Binding a BrnT family toxin with a nanobody

The binding site on this BrnT family toxin posed a problem of mixed chemistry. Hydrophobic side chains from its strands and loops lay beside acidic residues and backbone polar groups. Covering hydrophobic surface is generally favorable, but polar groups that lose their water need new partners, and a binder had to reconcile the two.

The target sequence was: MKFEWDEEKYETNKAKHGIVFDLIHDFDILTALVVEDDRFDYGETRLVGIGLIHTRIMVVVYTERGDVVRVISLRKANRKEIRFYVENL

The starting binder, a nanobody of 118 residues, was: EVQLVESGGGLVQPGGSLTLSCAASGSTSSIYAMAWYRQAPGKKRELVAGIVSEDRTKYMDSVKGRFTISRDNAKNSVYLQMNSLRAEDTAVYYCAAATTRRLGLVYWGQGTLVTVSS

Predicted structure:
Amino acid sequence: MKFEWDEEKYETNKAKHGIVFDLIHDFDILTALVVEDDRFDYGETRLVGIGLIHTRIMVVVYTERGDVVRVISLRKANRKEIRFYVENL
Amino acid sequence: EVQLVESGGGLVQPGGSLTLSCAASGSTSSIYAMAWYRQAPGKKRELVAGIVSEDRTKYMDSVKGRFTISRDNAKNSVYLQMNSLRAEDTAVYYCAAATTRRLGLVYWGQGTLVTVSS
Repeated sequence: MKFEWDEEKYETNKAKHGIVFDLIHDFDILTALVVEDDRFDYGETRLVGIGLIHTRIMVVVYTERGDVVRVISLRKANRKEIRFYVENL
Repeated sequence: EVQLVESGGGLVQPGGSLTLSCAASGSTSSIYAMAWYRQAPGKKRELVAGIVSEDRTKYMDSVKGRFTISRDNAKNSVYLQMNSLRAEDTAVYYCAAATTRRLGLVYWGQGTLVTVSS
């Protein structure tokens, strides 16, 4: 699976969340939940993935770019997101 | 667009074996991963086994050593060999697939029933 990102988003995400986008390569796609994020008009379809990286429940916001996943943000799940993930496994 | 069709379910005695098959059709070149899930009555659906590319597999702990997932890319199919079956393996088994563009299983079959009973 191919990933890309904007370098400015990479640095902003690292500064804000302490998390590098490179961790997306370890995202467990077999047990992830995926929803379309249509809460706002982003000018492109945004997707939210909730799933495991190693032993931590993580939230990734991304878009589809051709055959590539473009990562916008990557962070730890909050308490509500953890509950949602556990209840919808 | 991908369609998944499971087969091979049935009634089997404890200790017996079954092979489940899942055939994919449609836009199969977009498939990145395939998996088997199962759901027993009154329980949540759970991952049984998955295969990402030809050589990365994952199994739930209770089936390790008893179940084997395999993939035949020429036939666009995934298989689940189930050995040493137990009553607790009774469930509807679902085939699922992930595409190269989404971080999750987005295509699902209709399921095939496996009953393990004396």

All structures and outcomes here were predicted by a model, and none was tested in the laboratory. Residues are numbered sequentially along each chain, without an antibody numbering scheme, and CDR1, CDR2 and CDR3 are the binder's variable loops. Each design was made from the best one so far, called the baseline, and compared with it.

The first design carried p.Leu103Asp in CDR3. The leucine had rested against target Met1, Phe3, Phe27, Val60 and Tyr62, with a backbone hydrogen bond to Tyr62. In the prediction, the edit appeared to compromise binding severely. No reliable bound arrangement emerged, probably because burying a carboxylate among hydrophobic side chains is costly.

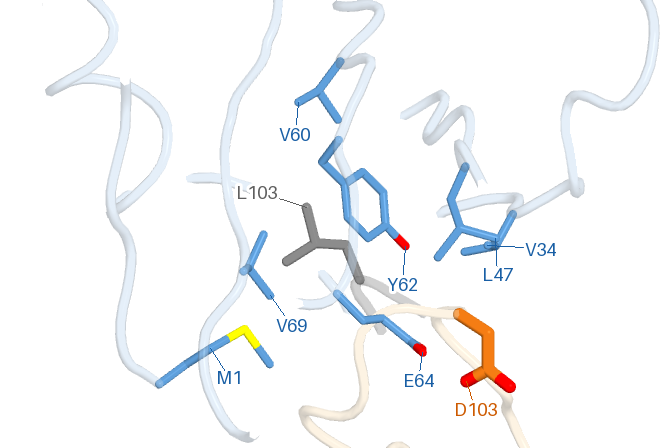
The edit p.Leu103Asp is overlaid on the baseline pose, with the old side chain gray, the new one orange and target residues, including Met1, Val60 and Tyr62, blue. In every panel, a dashed line is a polar contact in that particular model; the description keeps to bonds found in a majority of the models.

The next design combined p.Ala33Met in CDR1 with p.Val52Met in CDR2. The alanine had grazed target Leu30, and the valine had packed against it. With both edits applied, contact with the target was expected to weaken greatly. The model could not place the binder confidently. Two long side chains may have crowded Leu30, though neither edit was tried alone.

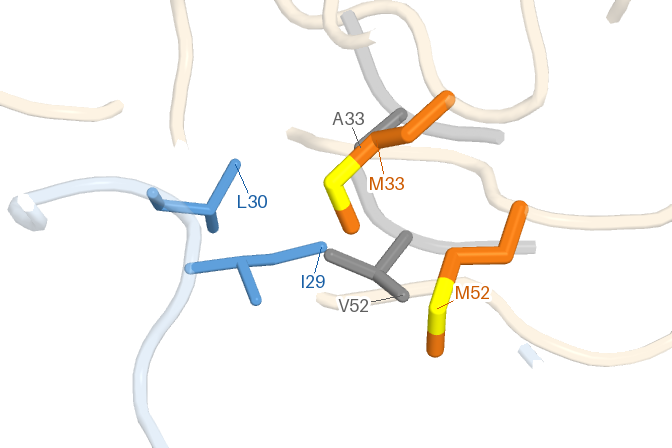
The edits p.Ala33Met and p.Val52Met are shown with target Ile29 and Leu30.

The edit p.Ala35Ile changed another CDR1 alanine that lay just within reach of target Leu30. For this edit, the model expected binding to fall steeply. It found no convincing complex, which suggested too little room for a branched side chain.

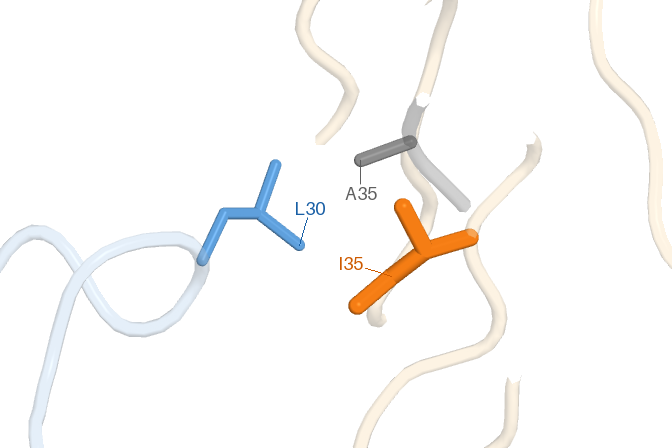
The edit p.Ala35Ile is shown with target Leu30.

Another design paired p.Lys58Pro with p.Leu103Ile. The CDR2 lysine had formed a salt bridge with target Asp28 and leaned on Leu30, while the leucine had occupied the hydrophobic patch around target Phe27 and Tyr62. The predicted outcome was a strongly destabilized complex. Its geometry was uncertain. Proline cannot form a salt bridge and restricts the backbone, but the reshaped side chain at position 103 could also have been responsible.

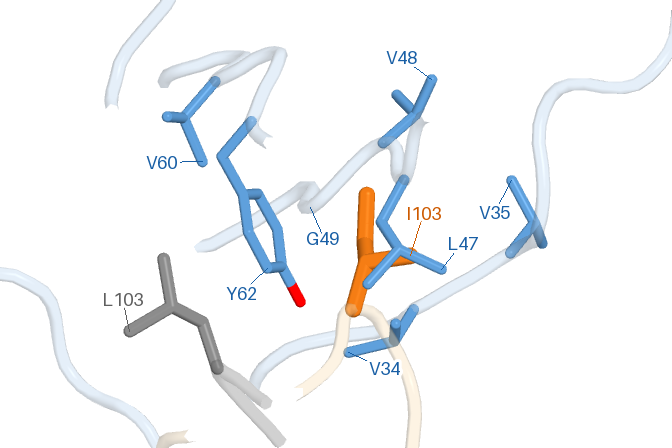
The edit p.Leu103Ile is overlaid on the baseline pose near target Val34, Leu47, Val60 and Tyr62.

The edits p.Val52Ile in CDR2 and p.Ala98Ser in CDR3 came together. The valine had contacted target Leu30, and the alanine target Ile29. According to the model, the pair appeared to boost binding greatly. Ile52 made no persistent contact and Ser98 only brushed Ile29, while binder Tyr32 gained a hydrogen bond to the backbone of target Met1. The loops may have settled differently, but these contacts did not fully explain so large a gain, and neither edit could be credited alone. This design became the baseline, and both edits were carried forward.

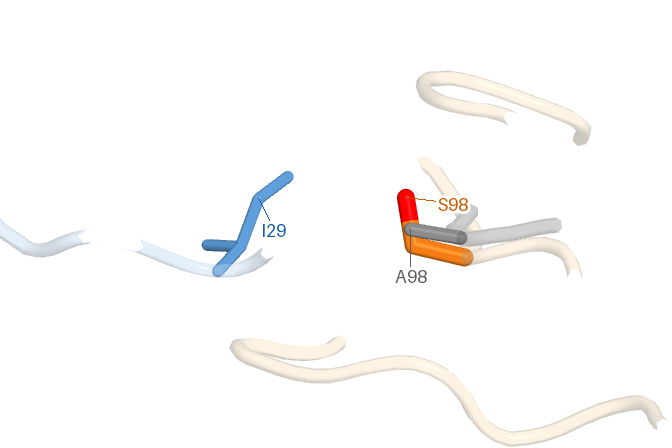
The edit p.Ala98Ser is shown with target Ile29.

On that baseline, p.Gly50Ile replaced a CDR2 glycine in faint contact with target Leu30. When the edit was applied, the association was expected to weaken sharply. No dependable pose remained. Glycine has no side chain, so it may have left space that Leu30 needed.

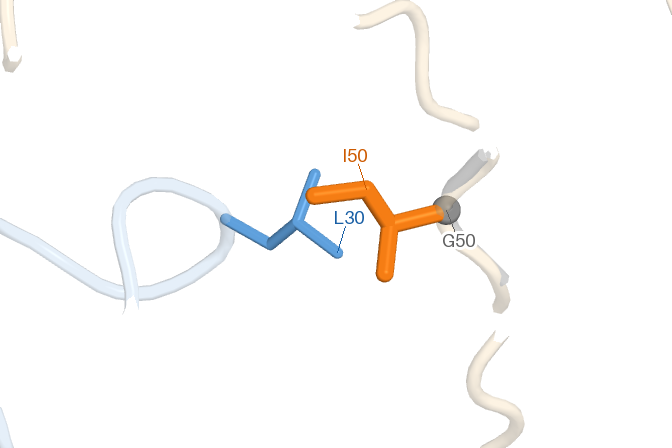
The edit p.Gly50Ile is overlaid on the baseline pose beside target Leu30.

The edit p.Leu103Val shortened the leucine, which in this baseline touched target Ile29 as well as Met1, Phe3, Phe27, Val60 and Tyr62. Here the model expected binding to fall a long way. Valine kept the backbone hydrogen bond to Tyr62 but packed only against Phe27 and Tyr62. Although hydrophobic, it apparently lacked the reach to fill the patch.

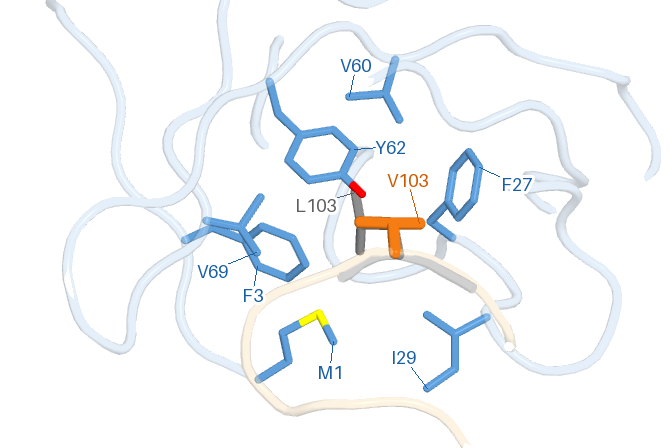
The edit p.Leu103Val is shown among target Met1, Phe3, Phe27, Ile29, Val60 and Tyr62.

In CDR2, p.Ser53Gly removed a side chain that had no lasting contact with the target. The computed outcome was a complex of about the same stability. Glycine made no lasting contact either, although binder Ile52 now met target Leu30. The serine probably contributed little to the interface, and the baseline was kept.

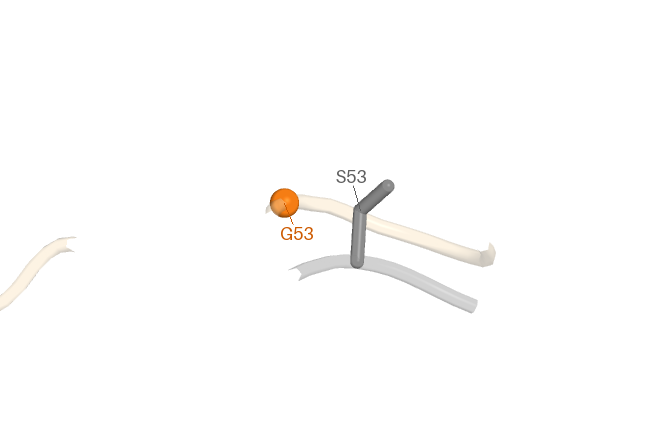
The edit p.Ser53Gly is shown with no target residue near enough to draw.

The edit p.Leu103Ile was then made alone, exchanging the leucine in the target's hydrophobic patch for its isomer. As modelled, it appeared to compromise binding badly. Isoleucine retained target Phe27, Val60 and Tyr62, along with the backbone hydrogen bond, but lost Met1, Phe3 and Ile29. The two residues are equal in size, so shape was the likely cause: leucine branches one carbon farther from the backbone and carries its bulk farther out.

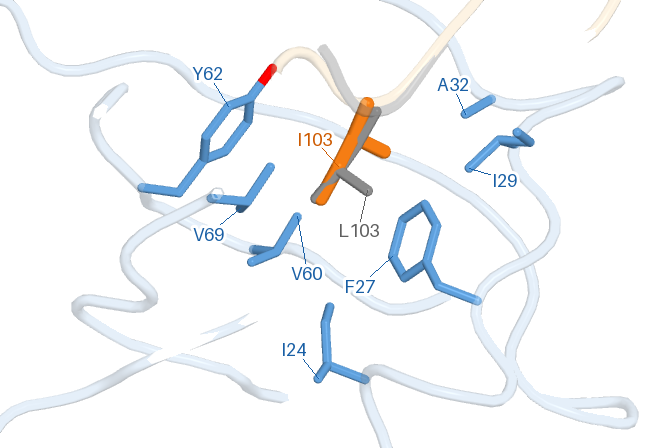
The edit p.Leu103Ile is shown among target Phe27, Ile29, Val60 and Tyr62.

Farther along CDR3, p.Gly104Glu was combined with p.Leu105Thr. The glycine had skimmed target Ile29, Ala32 and Val34, and the leucine had lain against target Leu30. With these edits, contact was predicted to weaken drastically. The binder had no well-defined placement. A charge facing nonpolar residues, reduced cover for Leu30, or both could have accounted for this.

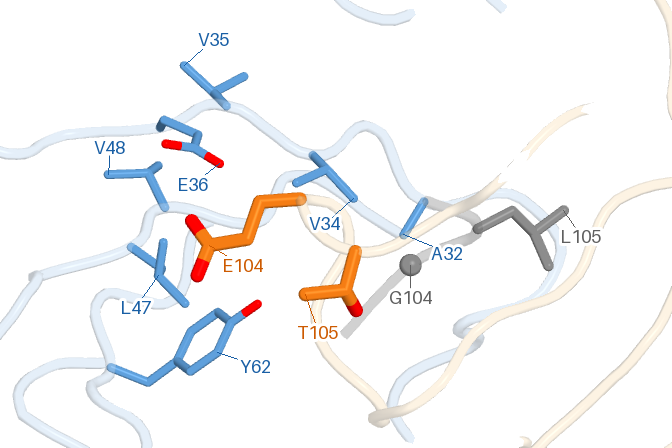
The edits p.Gly104Glu and p.Leu105Thr are overlaid on the baseline pose near target Ala32, Val34 and Glu36.

The following design joined p.Arg101Glu to p.Leu103Gly. The arginine had lain along target Glu64, Gly66 and Asp67, forming salt bridges with both acids, and the leucine had filled the hydrophobic patch. For this pair, the model expected binding to drop heavily. It gave no trustworthy pose. Glutamate may have repelled the acids, but emptying the patch might have been enough by itself.

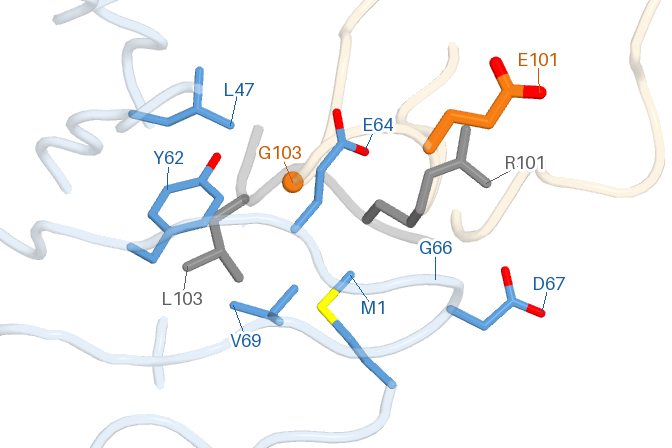
The edits p.Arg101Glu and p.Leu103Gly are overlaid on the baseline pose near target Tyr62, Glu64 and Asp67.

The single edit p.Gly104Leu put a hydrophobic side chain where glycine had lightly touched target Ile29, Ala32 and Val34. Its predicted outcome was a severe destabilization of the complex. No bound structure could be assigned with confidence. Since leucine suited those neighbors chemically, the position probably required glycine's small size or its backbone flexibility.

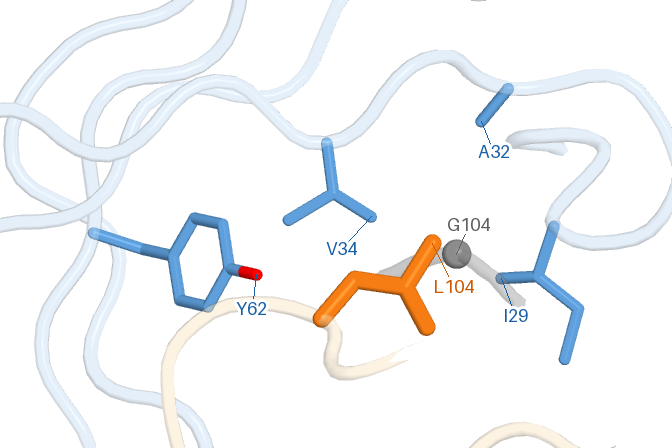
The edit p.Gly104Leu is overlaid on the baseline pose near target Ile29, Ala32, Val34 and Tyr62.

Next, p.Tyr32Trp accompanied p.Leu105Lys. The CDR1 tyrosine had packed against target Met1 and Ile29 and hydrogen bonded to the Met1 backbone, while the leucine had contacted target Leu30. In the calculation, these edits appeared to impair binding greatly. The mode of binding was left unresolved. The larger ring may have fitted poorly, or lysine may have brought a charge too near Leu30.

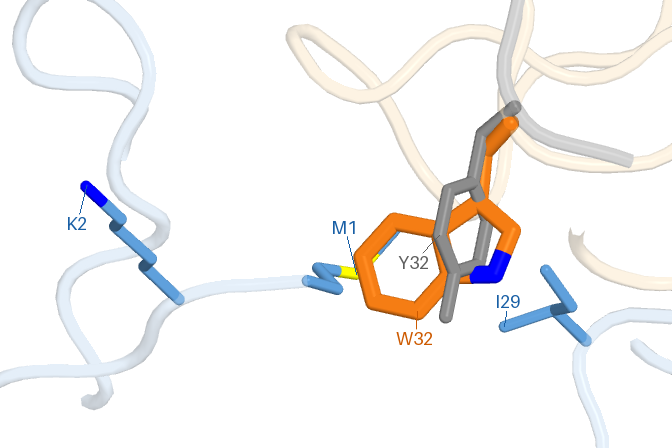
The edit p.Tyr32Trp is overlaid on the baseline pose beside target Met1, Lys2 and Ile29.

A further design carried p.Tyr32Ile and p.Ile51Trp. The tyrosine had engaged target Met1 and Ile29, whereas the CDR2 isoleucine had no regular partner on the target. Once both edits were applied, the interaction was expected to weaken greatly. Ile32 still packed against Met1 but lost Ile29 and the hydrogen bond. Trp51 grazed target Leu30, and binder Ile52 and Thr100 gained contacts with target Leu30 and Asp67, respectively. These additions may not have repaid the loss of the tyrosine, or the bulky tryptophan may have had its own cost.

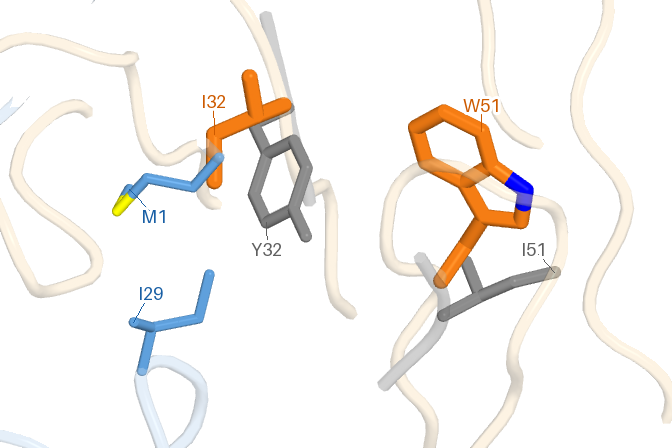
The edits p.Tyr32Ile and p.Ile51Trp are shown with target Met1 and Ile29.

The edit p.Tyr32Lys was paired with p.Arg102Gln. Besides the tyrosine on target Met1 and Ile29, this replaced a CDR3 arginine that had packed against target Leu47 and formed a salt bridge with Glu64. For these edits, the model expected binding to fall sharply. Lys32 only brushed Met1, and Gln102 made glancing contacts with Met1, Ile29 and Glu64. Lost packing and lost polar bonds were plausible causes, but each edit's share was unknown.

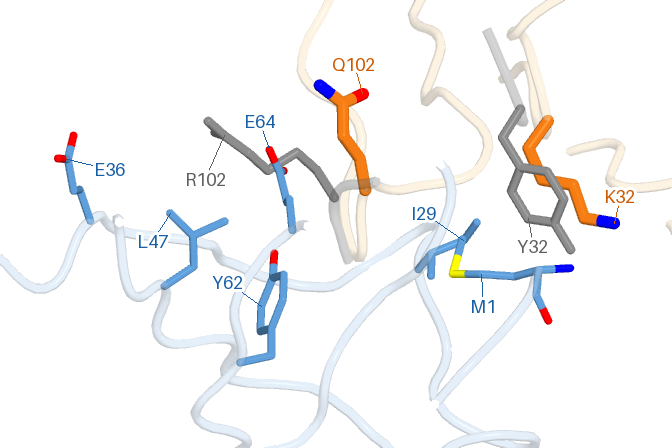
The edits p.Tyr32Lys and p.Arg102Gln are shown with target Met1, Ile29, Leu47 and Glu64.

Made alone, p.Tyr32Ser kept a hydroxyl group but removed the ring that had covered target Met1 and Ile29. The modelled outcome was a less stable complex, a clear loss though smaller than in the paired designs at this position. Ser32 had no steady contact, while binder Ile52 picked up target Leu30. The ring probably served both to pack and to hold the hydroxyl within reach of the target backbone.

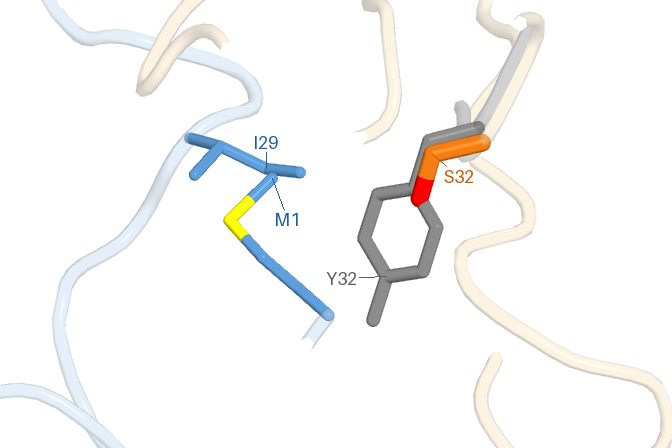
The edit p.Tyr32Ser is shown with target Met1 and Ile29.

The edit p.Arg101Ser removed the arginine that had touched target Gly66 and formed salt bridges with Glu64 and Asp67. Going by the prediction, it appeared to boost binding. Ser101 hydrogen bonded to Glu64 and packed against both acids, and binder Arg102 gained packing against Glu64. Exposed salt bridges often yield little once the costs of shedding water and ordering a long side chain are paid, so a compact hydrogen bond donor may have been more economical. The edit was carried into the new baseline.

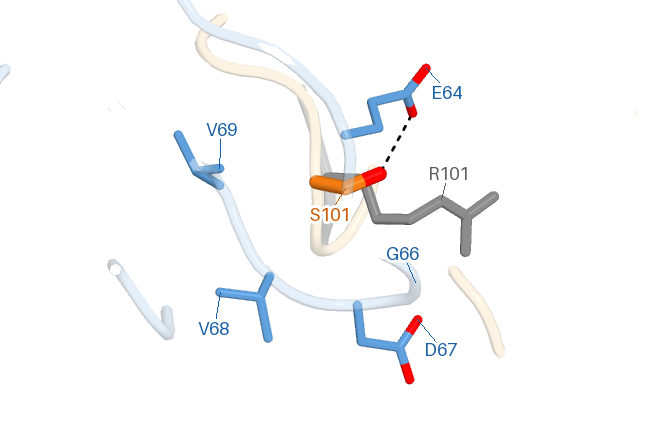
The edit p.Arg101Ser is shown with target Glu64, Gly66 and Asp67.

The edit p.Ser98Trp enlarged the CDR3 serine that had lightly touched target Ile29. With tryptophan in place, contact with the target was predicted to weaken severely. The model settled on no credible complex. A site that had accommodated alanine and serine probably had no space for an indole ring.

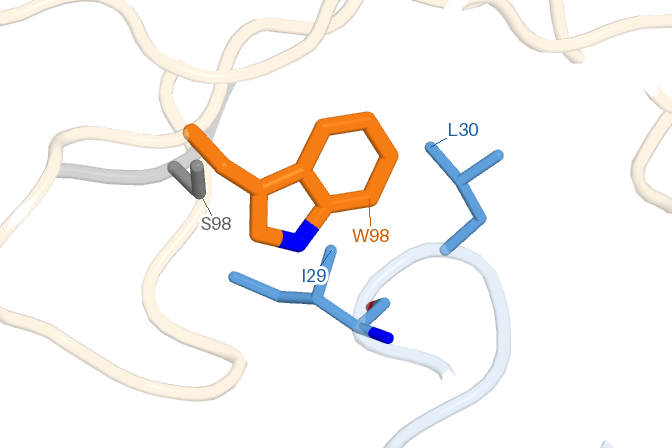
The edit p.Ser98Trp is shown with target Ile29 and Leu30.

The best design overall carried p.Val52Ile, p.Ala98Ser and p.Arg101Ser. Its predicted binding was far better than that of the starting nanobody, and its interface was modelled with confidence.

Its sequence was: EVQLVESGGGLVQPGGSLTLSCAASGSTSSIYAMAWYRQAPGKKRELVAGIISEDRTKYMDSVKGRFTISRDNAKNSVYLQMNSLRAEDTAVYYCAASTTSRLGLVYWGQGTLVTVSS

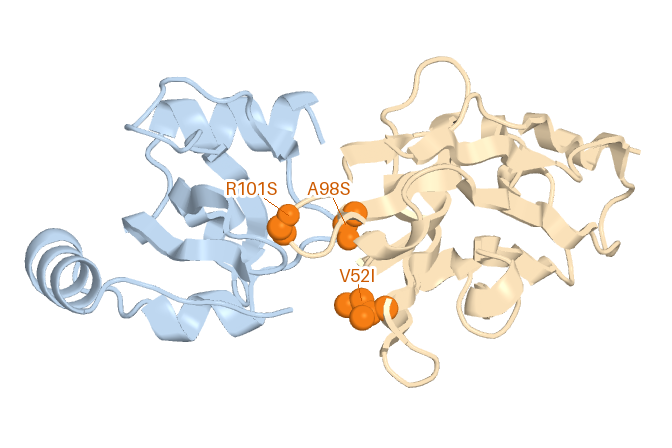
The whole final complex is shown with the target pale blue, the binder pale orange and the side chains that differ from the start as orange spheres.

Taken together, the predictions favored leucine at binder position 103, where in the best design it contacted target Met1, Phe3, Phe27, Ile29, Val60, Tyr62 and Val69 and made a backbone hydrogen bond to Tyr62. Even valine and isoleucine were poor substitutes. They also favored tyrosine at binder position 32, against target Met1 and Ile29, and a small polar serine at 101, facing target Glu64 and Asp67. Binder Ile52 and Ser98 were favored as a pair.

Binder Lys58 paired with target Asp28, Arg102 lay against target Leu47 and Glu64, and Leu105 covered target Leu30. Keeping them looked prudent, although they were changed only alongside other edits. Binder Tyr37 and Lys44 hydrogen bonded to the target backbone at Leu30 and Val86, and binder Leu47 and Val106 packed against target Thr31 and Val34, but none of these was varied.

The predictions argued against burying a charge in the hydrophobic patch and against adding bulk at binder positions 35, 50, 98 and 104, and possibly 33. Small residues there made only light contact, yet they appeared to leave the room this target needed around Ile29, Leu30 and Val34.